The target is a putative endonuclease from Rhodobacterales.

Target sequence: MSTEILPPALDARRQTGRASYEDGVAAEDGVARHYEGLGARVVARRWRGPGGEIDLVCVQGVDIVFVEVKKAETHDEAAMRLSGTQLARICASAEAWLADHDSGLACARVDLALVDGAGRIAVIENVSLV

Starting antibody Fv: VH: EVQLVQSGAEVKKPGASVKVSCKASGYTYTTYIMHWVRQAPGQGLEWIGYIIVGLGYTTYARKFQGRVTMTADTSTSTVYMELSSLRSEDTAVYYCARLPPLPGEGSSYWGQGTLVTVSS VL: DVQVTQSPSSLSASVGDRVTITCRSSQSPVSDDGYNYLSWYLHKPGKAPQLLIYEVSNRASGVPDRFSGSGSGTDFTLTISSLQPEDFATYYCQQEYDDIFTFGQGTKVEIK

This is the structural model for those sequences.
Amino acid sequence: MSTEILPPALDARRQTGRASYEDGVAAEDGVARHYEGLGARVVARRWRGPGGEIDLVCVQGVDIVFVEVKKAETHDEAAMRLSGTQLARICASAEAWLADHDSGLACARVDLALVDGAGRIAVIENVSLV
Amino acid sequence: EVQLVQSGAEVKKPGASVKVSCKASGYTYTTYIMHWVRQAPGQGLEWIGYIIVGLGYTTYARKFQGRVTMTADTSTSTVYMELSSLRSEDTAVYYCARLPPLPGEGSSYWGQGTLVTVSS
Amino acid sequence: DVQVTQSPSSLSASVGDRVTITCRSSQSPVSDDGYNYLSWYLHKPGKAPQLLIYEVSNRASGVPDRFSGSGSGTDFTLTISSLQPEDFATYYCQQEYDDIFTFGQGTKVEIK
């Protein structure tokens, strides 16, 4: 009969946000297992810093690895979802984590973990390295 | 506390370039975004672009692409914005600023502004 | 390019009035990470702009609770529940989408 027309952007945002959250948690779990399989230990998830949340914080030997997880149908598409403003925010939160948890003895890096539609993981290491 | 101190006013002729500086202090972290925003007389705020200090990445508004260059000197904690091929409509107050979005950020910080006047 | 349009362009009001300013964008400012990067600023001549609202509805530090923000999708609202003498200024909405920052054209709130 009559269909109430919801504002498309509001409705789409709510659906996308919820679906993206659940997909993001599954992708983060897979990435966490990936790093654990490489001998790393996951020491924090969804850690809130001054720049926002860091998806994973891992310790691998003397390295502290801050991981941003992006999911899309392909790895190339997933890589394109990291914006310049988001990278700057992640770096600020990583610096805050180090100030709270490290006296400057560890090596630190930021990695981009890419998850495709099949759950396959590819990693771009040191995306913040100059 | 973040403080942003800009260079002084400039008077330029059409076709010249201007380079405005912004000295930053009080930042806790070495990676941060510095924006540039201007306001011409009788006009609204206009975003010019940003630089990610620490990474050197820049993004400019389409209107300014090709005429603006932003650089940083981390040894002096100073960011520069250079605007070339000046026209009279480039007369404005130019601000450097720290702006949202940073998730959870409840503050903005602005330089005092630099008046650039372009006239014959 | 994203277009951001405020309404009205100006208004006259008295102390104590409820003031509502709207902001419409051609592109939803919701980012890939799920945050909505829509902010409101107050600007007075001779002073730097002042952040009022960030992420649609959060008041910036030190901002009185008479200021509130709301909205979703492409439509956003700044409300001043009871206008004070210091609130006569120009108000700007601003959004970030895909690394591009866009200000609305501004709304001047003048004393009646």
């Amino acid at each position: 009969m009559s269909t109430e027309i919801l504002p498309p952007a509001l409705d789409a945002r709510r659906q996308t946000g919820r679906a993206s959250y659940e997909d993001g948690v599954a992708a983060e779990d897979g990435v966490a297992r990936h790093y654990e399989g490489l001998g790393a230990r996951v020491v924090a998830r969804r850690w809130r810093g001054p720049g926002g949340e860091i998806d994973l914080v891992c310790v691998q030997g003397v390295d502290i690895v801050f991981v941003e997880v992006k999911k899309a149908e392909t790895h190339d598409e997933a890589a394109m979802r990291l914006s310049g403003t988001q990278l700057a925010r992640i770096c600020a939160s990583a610096e805050a984590w180090l100030a709270d948890h490290d006296s400057g003895l560890a090596c630190a890096r930021v990695d981009l973990a890419l998850v495709d539609g099949a759950g396959r993981i590819a990693v771009i290491e040191n995306v913040s390295l100059v | 506390e973040v403080q942003l101190v800009q260079s002084g006013a400039e008077v330029k002729k059409p076709g010249a370039s201007v380079k405005v500086s912004c000295k930053a202090s009080g930042y806790t972290y070495t990676t941060y975004i510095m924006h540039w925003v201007r306001q011409a007389p009788g006009q609204g705020l206009e975003w010019i672009g940003y630089i990610i200090v620490g990474l050197g990445y820049t993004t400019y508004a389409r209107k300014f692409q090709g005429r603006v260059t932003m650089t940083a000197d981390t040894s002096t904690s100073t960011v520069y914005m250079e605007l070339s091929s000046l026209r009279s409509e480039d007369t404005a107050v130019y601000y450097c600023a720290r702006l949202p979005p940073l998730p959870g950020e409840g503050s903005s910080y602005w330089g005092q502004g630099t008046l650039v006047t372009v006239s014959s | 390019d994203v277009q951001v349009t405020q309404s009205p362009s100006s208004l006259s009001a008295s102390v104590g009035d409820r003031v509502t300013i709207t902001c419409r964008s051609s592109q939803s400012p919701v980012s890939d990470d799920g945050y909505n990067y829509l902010s409101w600023y107050l600007h007075k001549p001779g002073k730097a702009p002042q952040l009022l609202i960030y992420e649609v509805s959060n008041r910036a530090s030190g901002v009185p609770d008479r200021f509130s923000g709301s909205g979703s999708g492409t439509d956003f609202t700044l409300t001043i529940s009871s206008l004070q003498p210091e609130d006569f200024a120009t108000y700007y909405c601003q959004q970030e989408y895909d690394d591009i920052f866009t200000f609305g054209q501004g709304t001047k709130v003048e004393i009646k």

All structures are modeled, and every effect on binding is a computed estimate that has not been tested by experiment.

The first mutant, VH Y29L in CDR-H1, underperforms the starting design in silico (each chain is numbered sequentially, and residues without VH or VL belong to the target). The tyrosine lies against target P50, A92, E95 and A96, whereas leucine only grazes E95. The pose shifts, the backbones of VH T30 and VH T31 lose their hydrogen bonds to E95, and VH T31 leaves C91. The large ring probably helps seat this loop on the target helix. The starting design remains the parent.

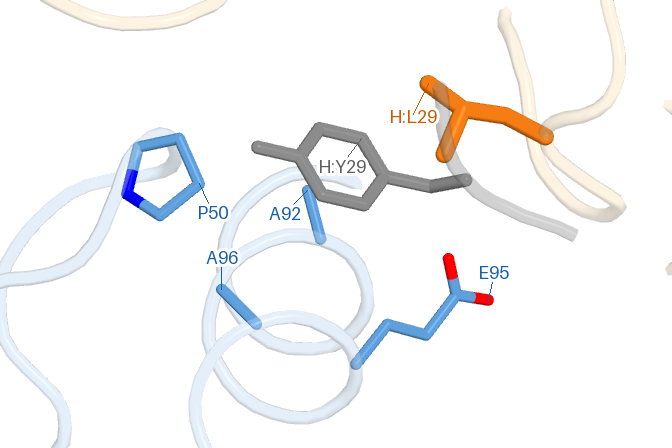
VH Y29L beside target P50, A92, E95 and A96, with the old side chain in gray, the new one in orange and target residues in blue. Dashes in these pictures mark polar contacts in a single prediction; a bond that most other predictions lack is treated as absent in the text.

Pairing VH L102D with VH P103H in CDR-H3 leaves predicted binding about the same. The old residues both touch R89, and the proline also meets G51. In a shifted pose, aspartate only brushes P50 and G51, while histidine rests on A92. Hydrogen bonds from the VH T31 and VH P101 backbones disappear, perhaps offset by new contacts such as a hydrogen bond from VL Y35 to E53. Neither swap is kept.

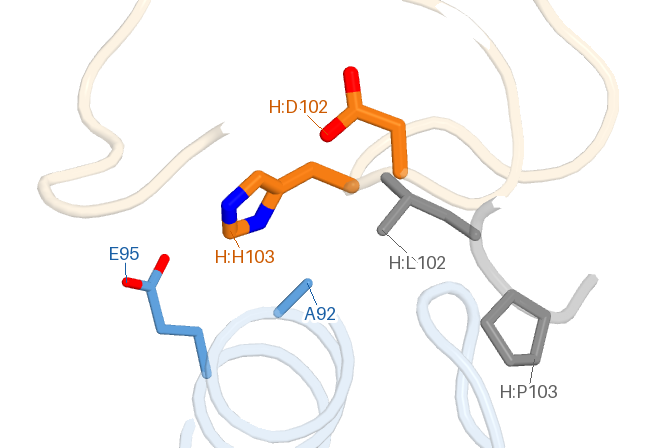
VH L102D and VH P103H near target A92 and E95, with the old binder laid onto the new pose.

With VL D32E in CDR-L1, the antibody is less likely to bind, by the model. Glutamate retains the salt bridges to K70 and R81, but the pose moves, VH Y29 leaves A92, and VH P101 and VH L102 lose their contacts with R89. Since the charge is unchanged, the likely problem is length: accommodating an extra methylene may displace the other loops.

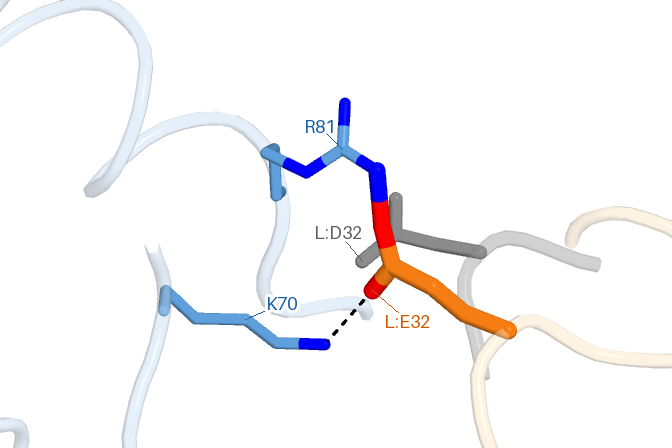
VL D32E with target K70 and R81.

Combining VH Y29I with VL D99Q in CDR-L3 produces a large predicted loss. The mutant cannot be placed reliably, so its contacts are unknown. In the parent, VL D99 hydrogen-bonds to the backbone of G84 and T85 and to the T85 side chain, a favorable setting for a carboxylate at the start of a helix. That charge and the VH Y29 ring are removed together, and either loss could contribute.

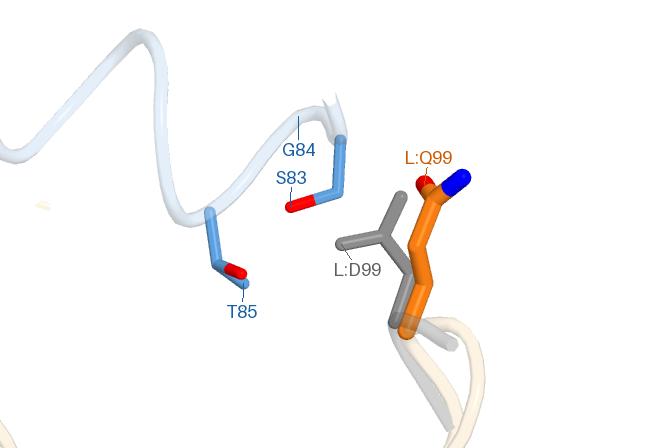
VL D99Q near target S83, G84 and T85, with the mutant laid onto the parent's pose.

The mutant carrying VH Y29I and VL E96T, another CDR-L3 swap, underperforms by a wide margin in silico and has no dependable pose. VL E96 makes only marginal contact with T85 in the parent. The earlier leucine result casts suspicion on losing the VH Y29 ring, although this pair does not separate the effects.

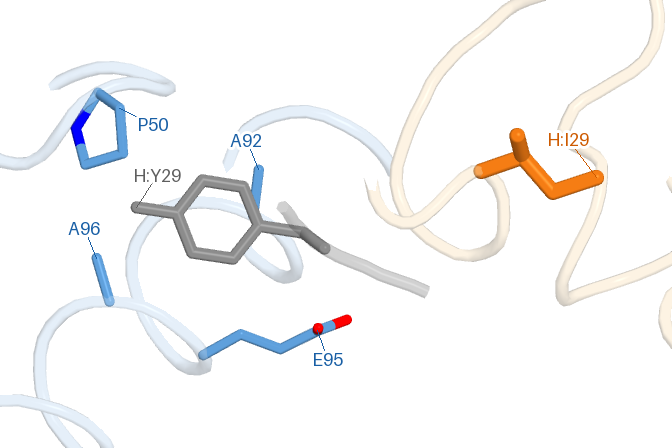
VH Y29I overlaid on the parent's pose, with target P50, A92, E95 and A96.

VH I33T in CDR-H1, together with VL E96Q, makes binding much less likely, by the model. The parent's isoleucine presses against T85 and A88. Threonine offers less nonpolar surface to that patch, and glutamine removes a charge near T85. No trustworthy complex emerges to show which matters more.

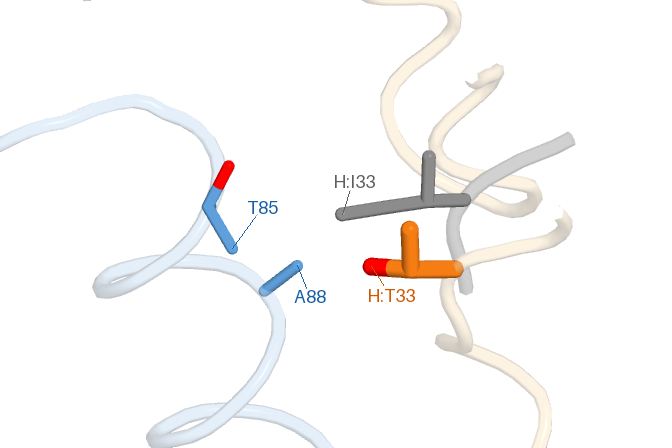
VH I33T beside target T85 and A88.

In CDR-H2, VH I52A plus VH L55F gives a large predicted loss. In the parent, VH I52 covers G84 and A88, and VH L55 fits against L87 and S128. Alanine could leave a gap while phenylalanine crowds its site, but the mutant's pose is too uncertain to confirm either idea.

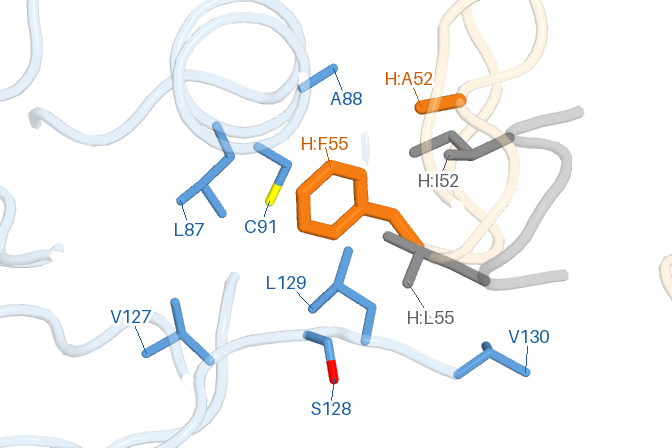
VH I52A and VH L55F among target residues including L87, A88, V127 and S128.

The single swap VH Y57N, also in CDR-H2, is roughly neutral in silico. Neither side chain holds a steady contact with the target in this setting, which fits the outcome. Elsewhere VL E96 gains a hydrogen bond to T85, while VH Y29 leaves A92 and VH P103 leaves R89. The parent is still the starting design.

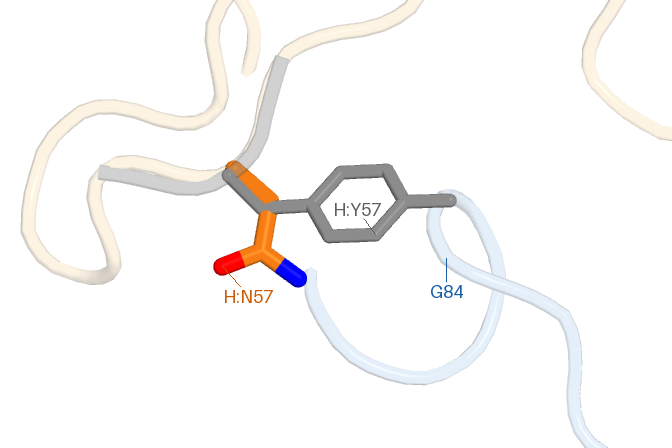
VH Y57N with target G84.

VH Y57S combined with VH P101N in CDR-H3 outperforms the parent in silico. Proline bonds to R89 only through its backbone. Asparagine preserves that bond, lies against R89, and adds hydrogen bonds to R89 and the T85 backbone. The pose adjusts, bringing VL E96 onto T85 at the cost of some packing, including that of VH I52 on A88. Because VH S57, like the tyrosine, has no stable contact, asparagine is the more plausible contributor, though it is not isolated here. Both swaps enter the parent.

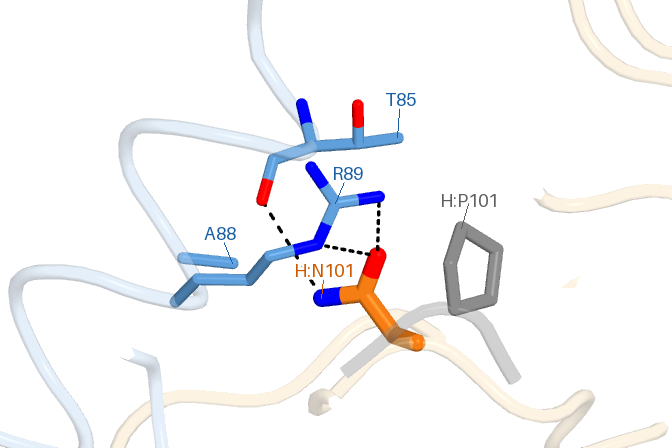
VH P101N with target T85, A88 and R89.

Introducing VH Y29F alongside the reversion VH N101P brings a large predicted loss, with no reliable placement. Proline cannot supply the asparagine's side-chain hydrogen bonds, and phenylalanine removes the hydroxyl from the ring that contacts A92 and E95. Whether phenylalanine alone would be tolerated remains open.

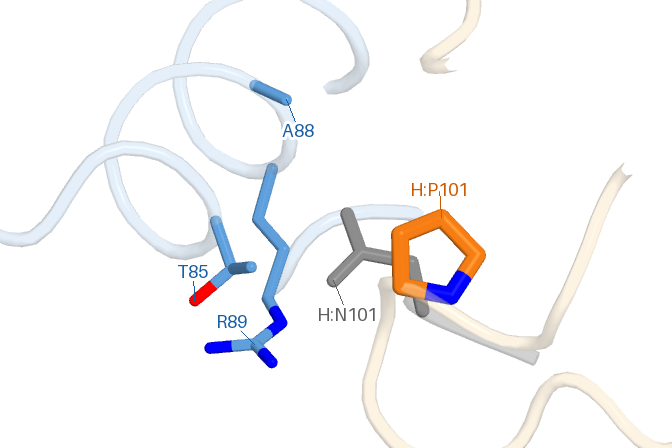
VH N101P superimposed on the parent's pose, near target T85, A88 and R89.

The CDR-H1 mutant VH T31V is more likely to bind, by the model, and becomes the parent. Both residues touch C91 and form a backbone hydrogen bond to E95, so the contacts do not explain the gain. Valine is similar in shape to threonine but has a methyl in place of the hydroxyl, which may better suit the nonpolar cysteine.

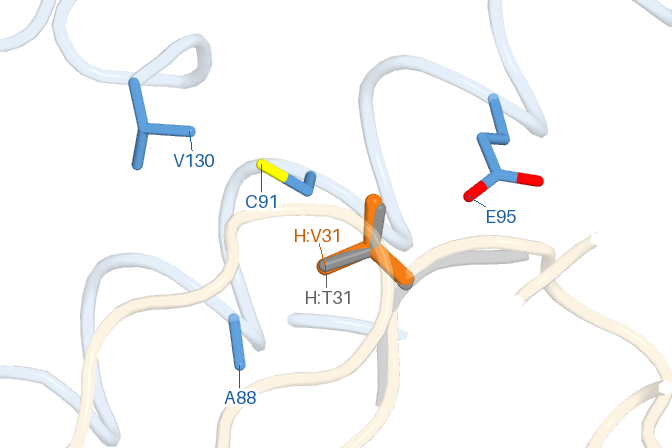
VH T31V near target A88, C91, E95 and V130.

VH L55Y underperforms this parent in silico. Tyrosine keeps the leucine's contacts with L87 and S128, and also reaches V127 and hydrogen-bonds to its backbone. These additions do not account for a loss. The bulkier, more polar side chain may carry a cost in fit or desolvation, and leucine is retained.

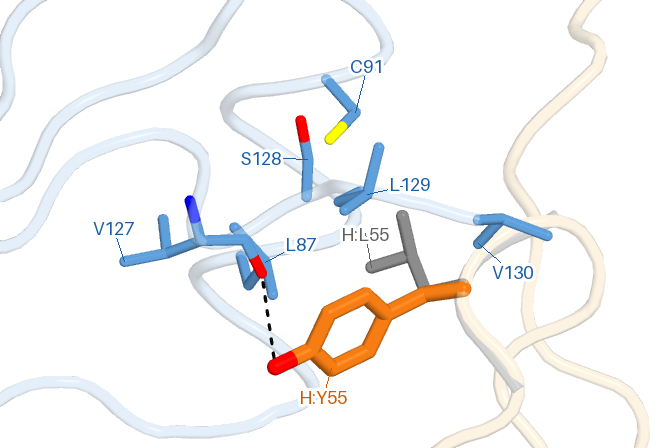
VH L55Y beside target L87, C91 and V127 through V130.

A large predicted loss follows when VH I33W is joined by VH L55V. The mutant has no credible pose to inspect. Tryptophan may be too large for the isoleucine's place against T85 and A88, and valine may be too short to reach L87 and S128, but neither swap can be blamed individually.

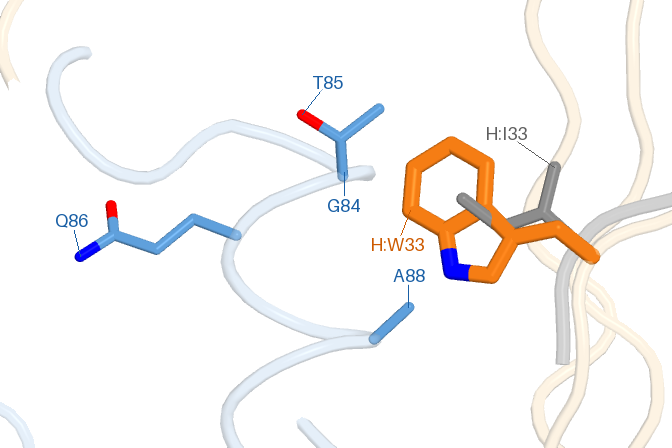
VH I33W laid onto the parent's pose, with target G84, T85, Q86 and A88.

The CDR-L3 pair VL E96S and VL D99T is far less likely to bind, by the model. Serine gives up the glutamate's hydrogen bond to T85. Threonine still touches S83 but loses the aspartate's hydrogen bonds to G84 and T85, and the salt bridge between VL D32 and R81 also disappears. The acidic pair appears to help anchor VL at the start of the helix, with the share of each unresolved.

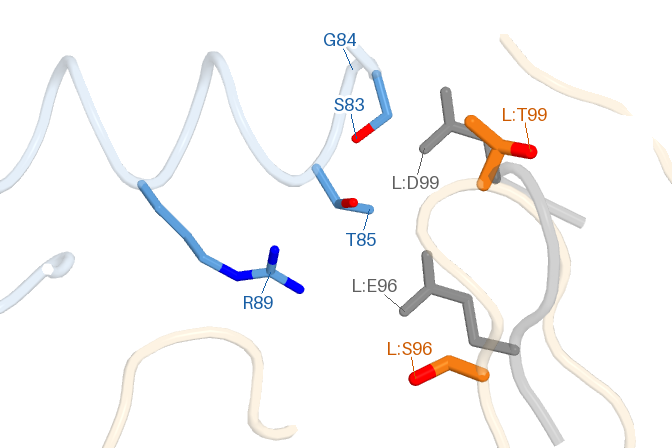
VL E96S and VL D99T with target S83, G84, T85 and R89.

On its own, VH N101V yields a predicted loss. Valine keeps only the backbone hydrogen bond to R89, as proline did, and forfeits the other interactions with T85 and R89. This single swap supports the inference that the position benefits from a polar amide able to donate and accept hydrogen bonds.

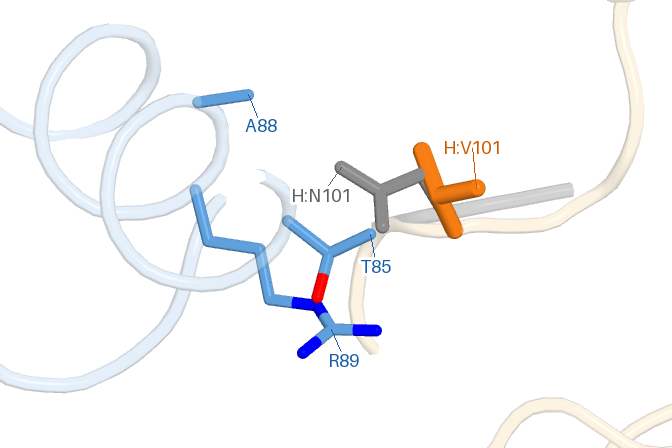
VH N101V beside target T85, A88 and R89.

Restoring tyrosine through VH S57Y while making VL Y37S in CDR-L1 gives a predicted gain, and both swaps are carried forward. Unlike the serine, or the same tyrosine in the starting design, VH Y57 now rests on L87 and hydrogen-bonds to the V127 backbone. VL Y37 only skims R89 in the parent, and serine makes no lasting contact. Around it, however, VL S31 gains a hydrogen bond to R89, VL Y35 settles against R89 and VL D33 meets Q86, suggesting that the smaller residue lets the loop approach. Some contacts lapse, including that of VL D99 with the T85 side chain. Either swap, or both, may be responsible for the gain.

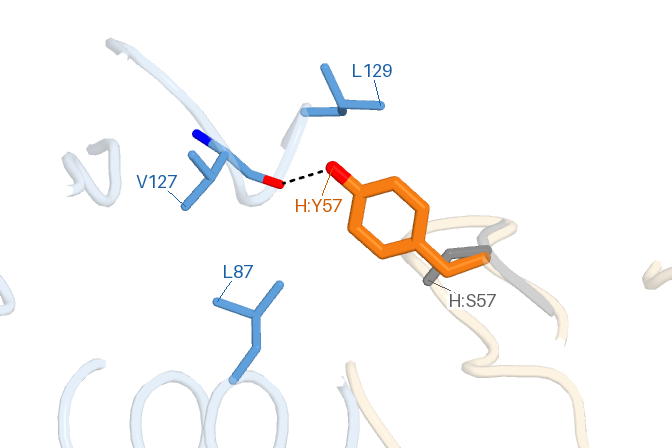
VH S57Y with target L87, V127 and L129.

The CDR-L1 mutant with VL S31N and VL D33G underperforms in silico and is not kept. Asparagine loses the serine's hydrogen bond to R89, while glycine removes the salt bridge to R89 and the contact with Q86. Contacts regained by VH N101 and VL D99 apparently do not compensate for leaving the arginine with fewer polar partners.

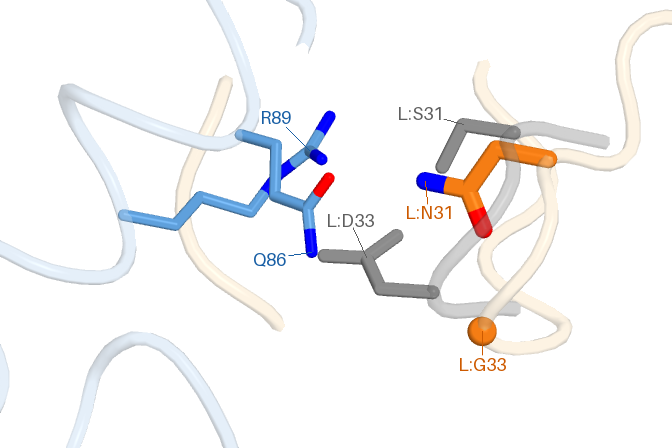
VL S31N and VL D33G near target Q86 and R89.

The best design overall is the parent formed by VH S57Y and VL Y37S. It differs from the start by VH T31V, VH P101N and VL Y37S, far outperforms it in silico, and has a confidently modeled interface.

Final antibody Fv: VH: EVQLVQSGAEVKKPGASVKVSCKASGYTYTVYIMHWVRQAPGQGLEWIGYIIVGLGYTTYARKFQGRVTMTADTSTSTVYMELSSLRSEDTAVYYCARLPNLPGEGSSYWGQGTLVTVSS VL: DVQVTQSPSSLSASVGDRVTITCRSSQSPVSDDGYNSLSWYLHKPGKAPQLLIYEVSNRASGVPDRFSGSGSGTDFTLTISSLQPEDFATYYCQQEYDDIFTFGQGTKVEIK

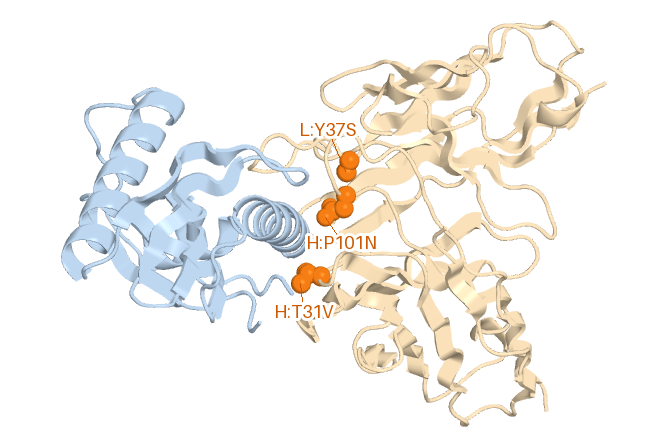
The whole final complex, with the target in pale blue, the binder in pale orange and side chains that differ from the start as orange spheres.

The predictions favor a binder that follows the target helix from G84 to E95, with polar partners at its start and around R89. These are an aspartate at VL 99 for the G84 and T85 backbone, an asparagine at VH 101 bridging T85 and R89, and a hydroxyl at VL 31 with a carboxylate at VL 33 for R89. A small residue at VL 37 is compatible with this arrangement. For K70 and R81, the shorter aspartate is preferred at VL 32.

The favored packing uses tyrosine at VH 29 against A92 and E95, next to the hydrogen bonds from VH T30, and valine at VH 31 against C91. Medium aliphatic side chains at VH 33, VH 52 and VH 55 cover G84, T85, L87 and A88, while the rings of VH Y50 and VL F101 meet T85 and that of VH Y57 meets L87. The models disfavor leucine at VH 29, tyrosine at VH 55 and valine at VH 101, as well as paired swaps that resize the aliphatic residues or strip polar partners from T85 and R89.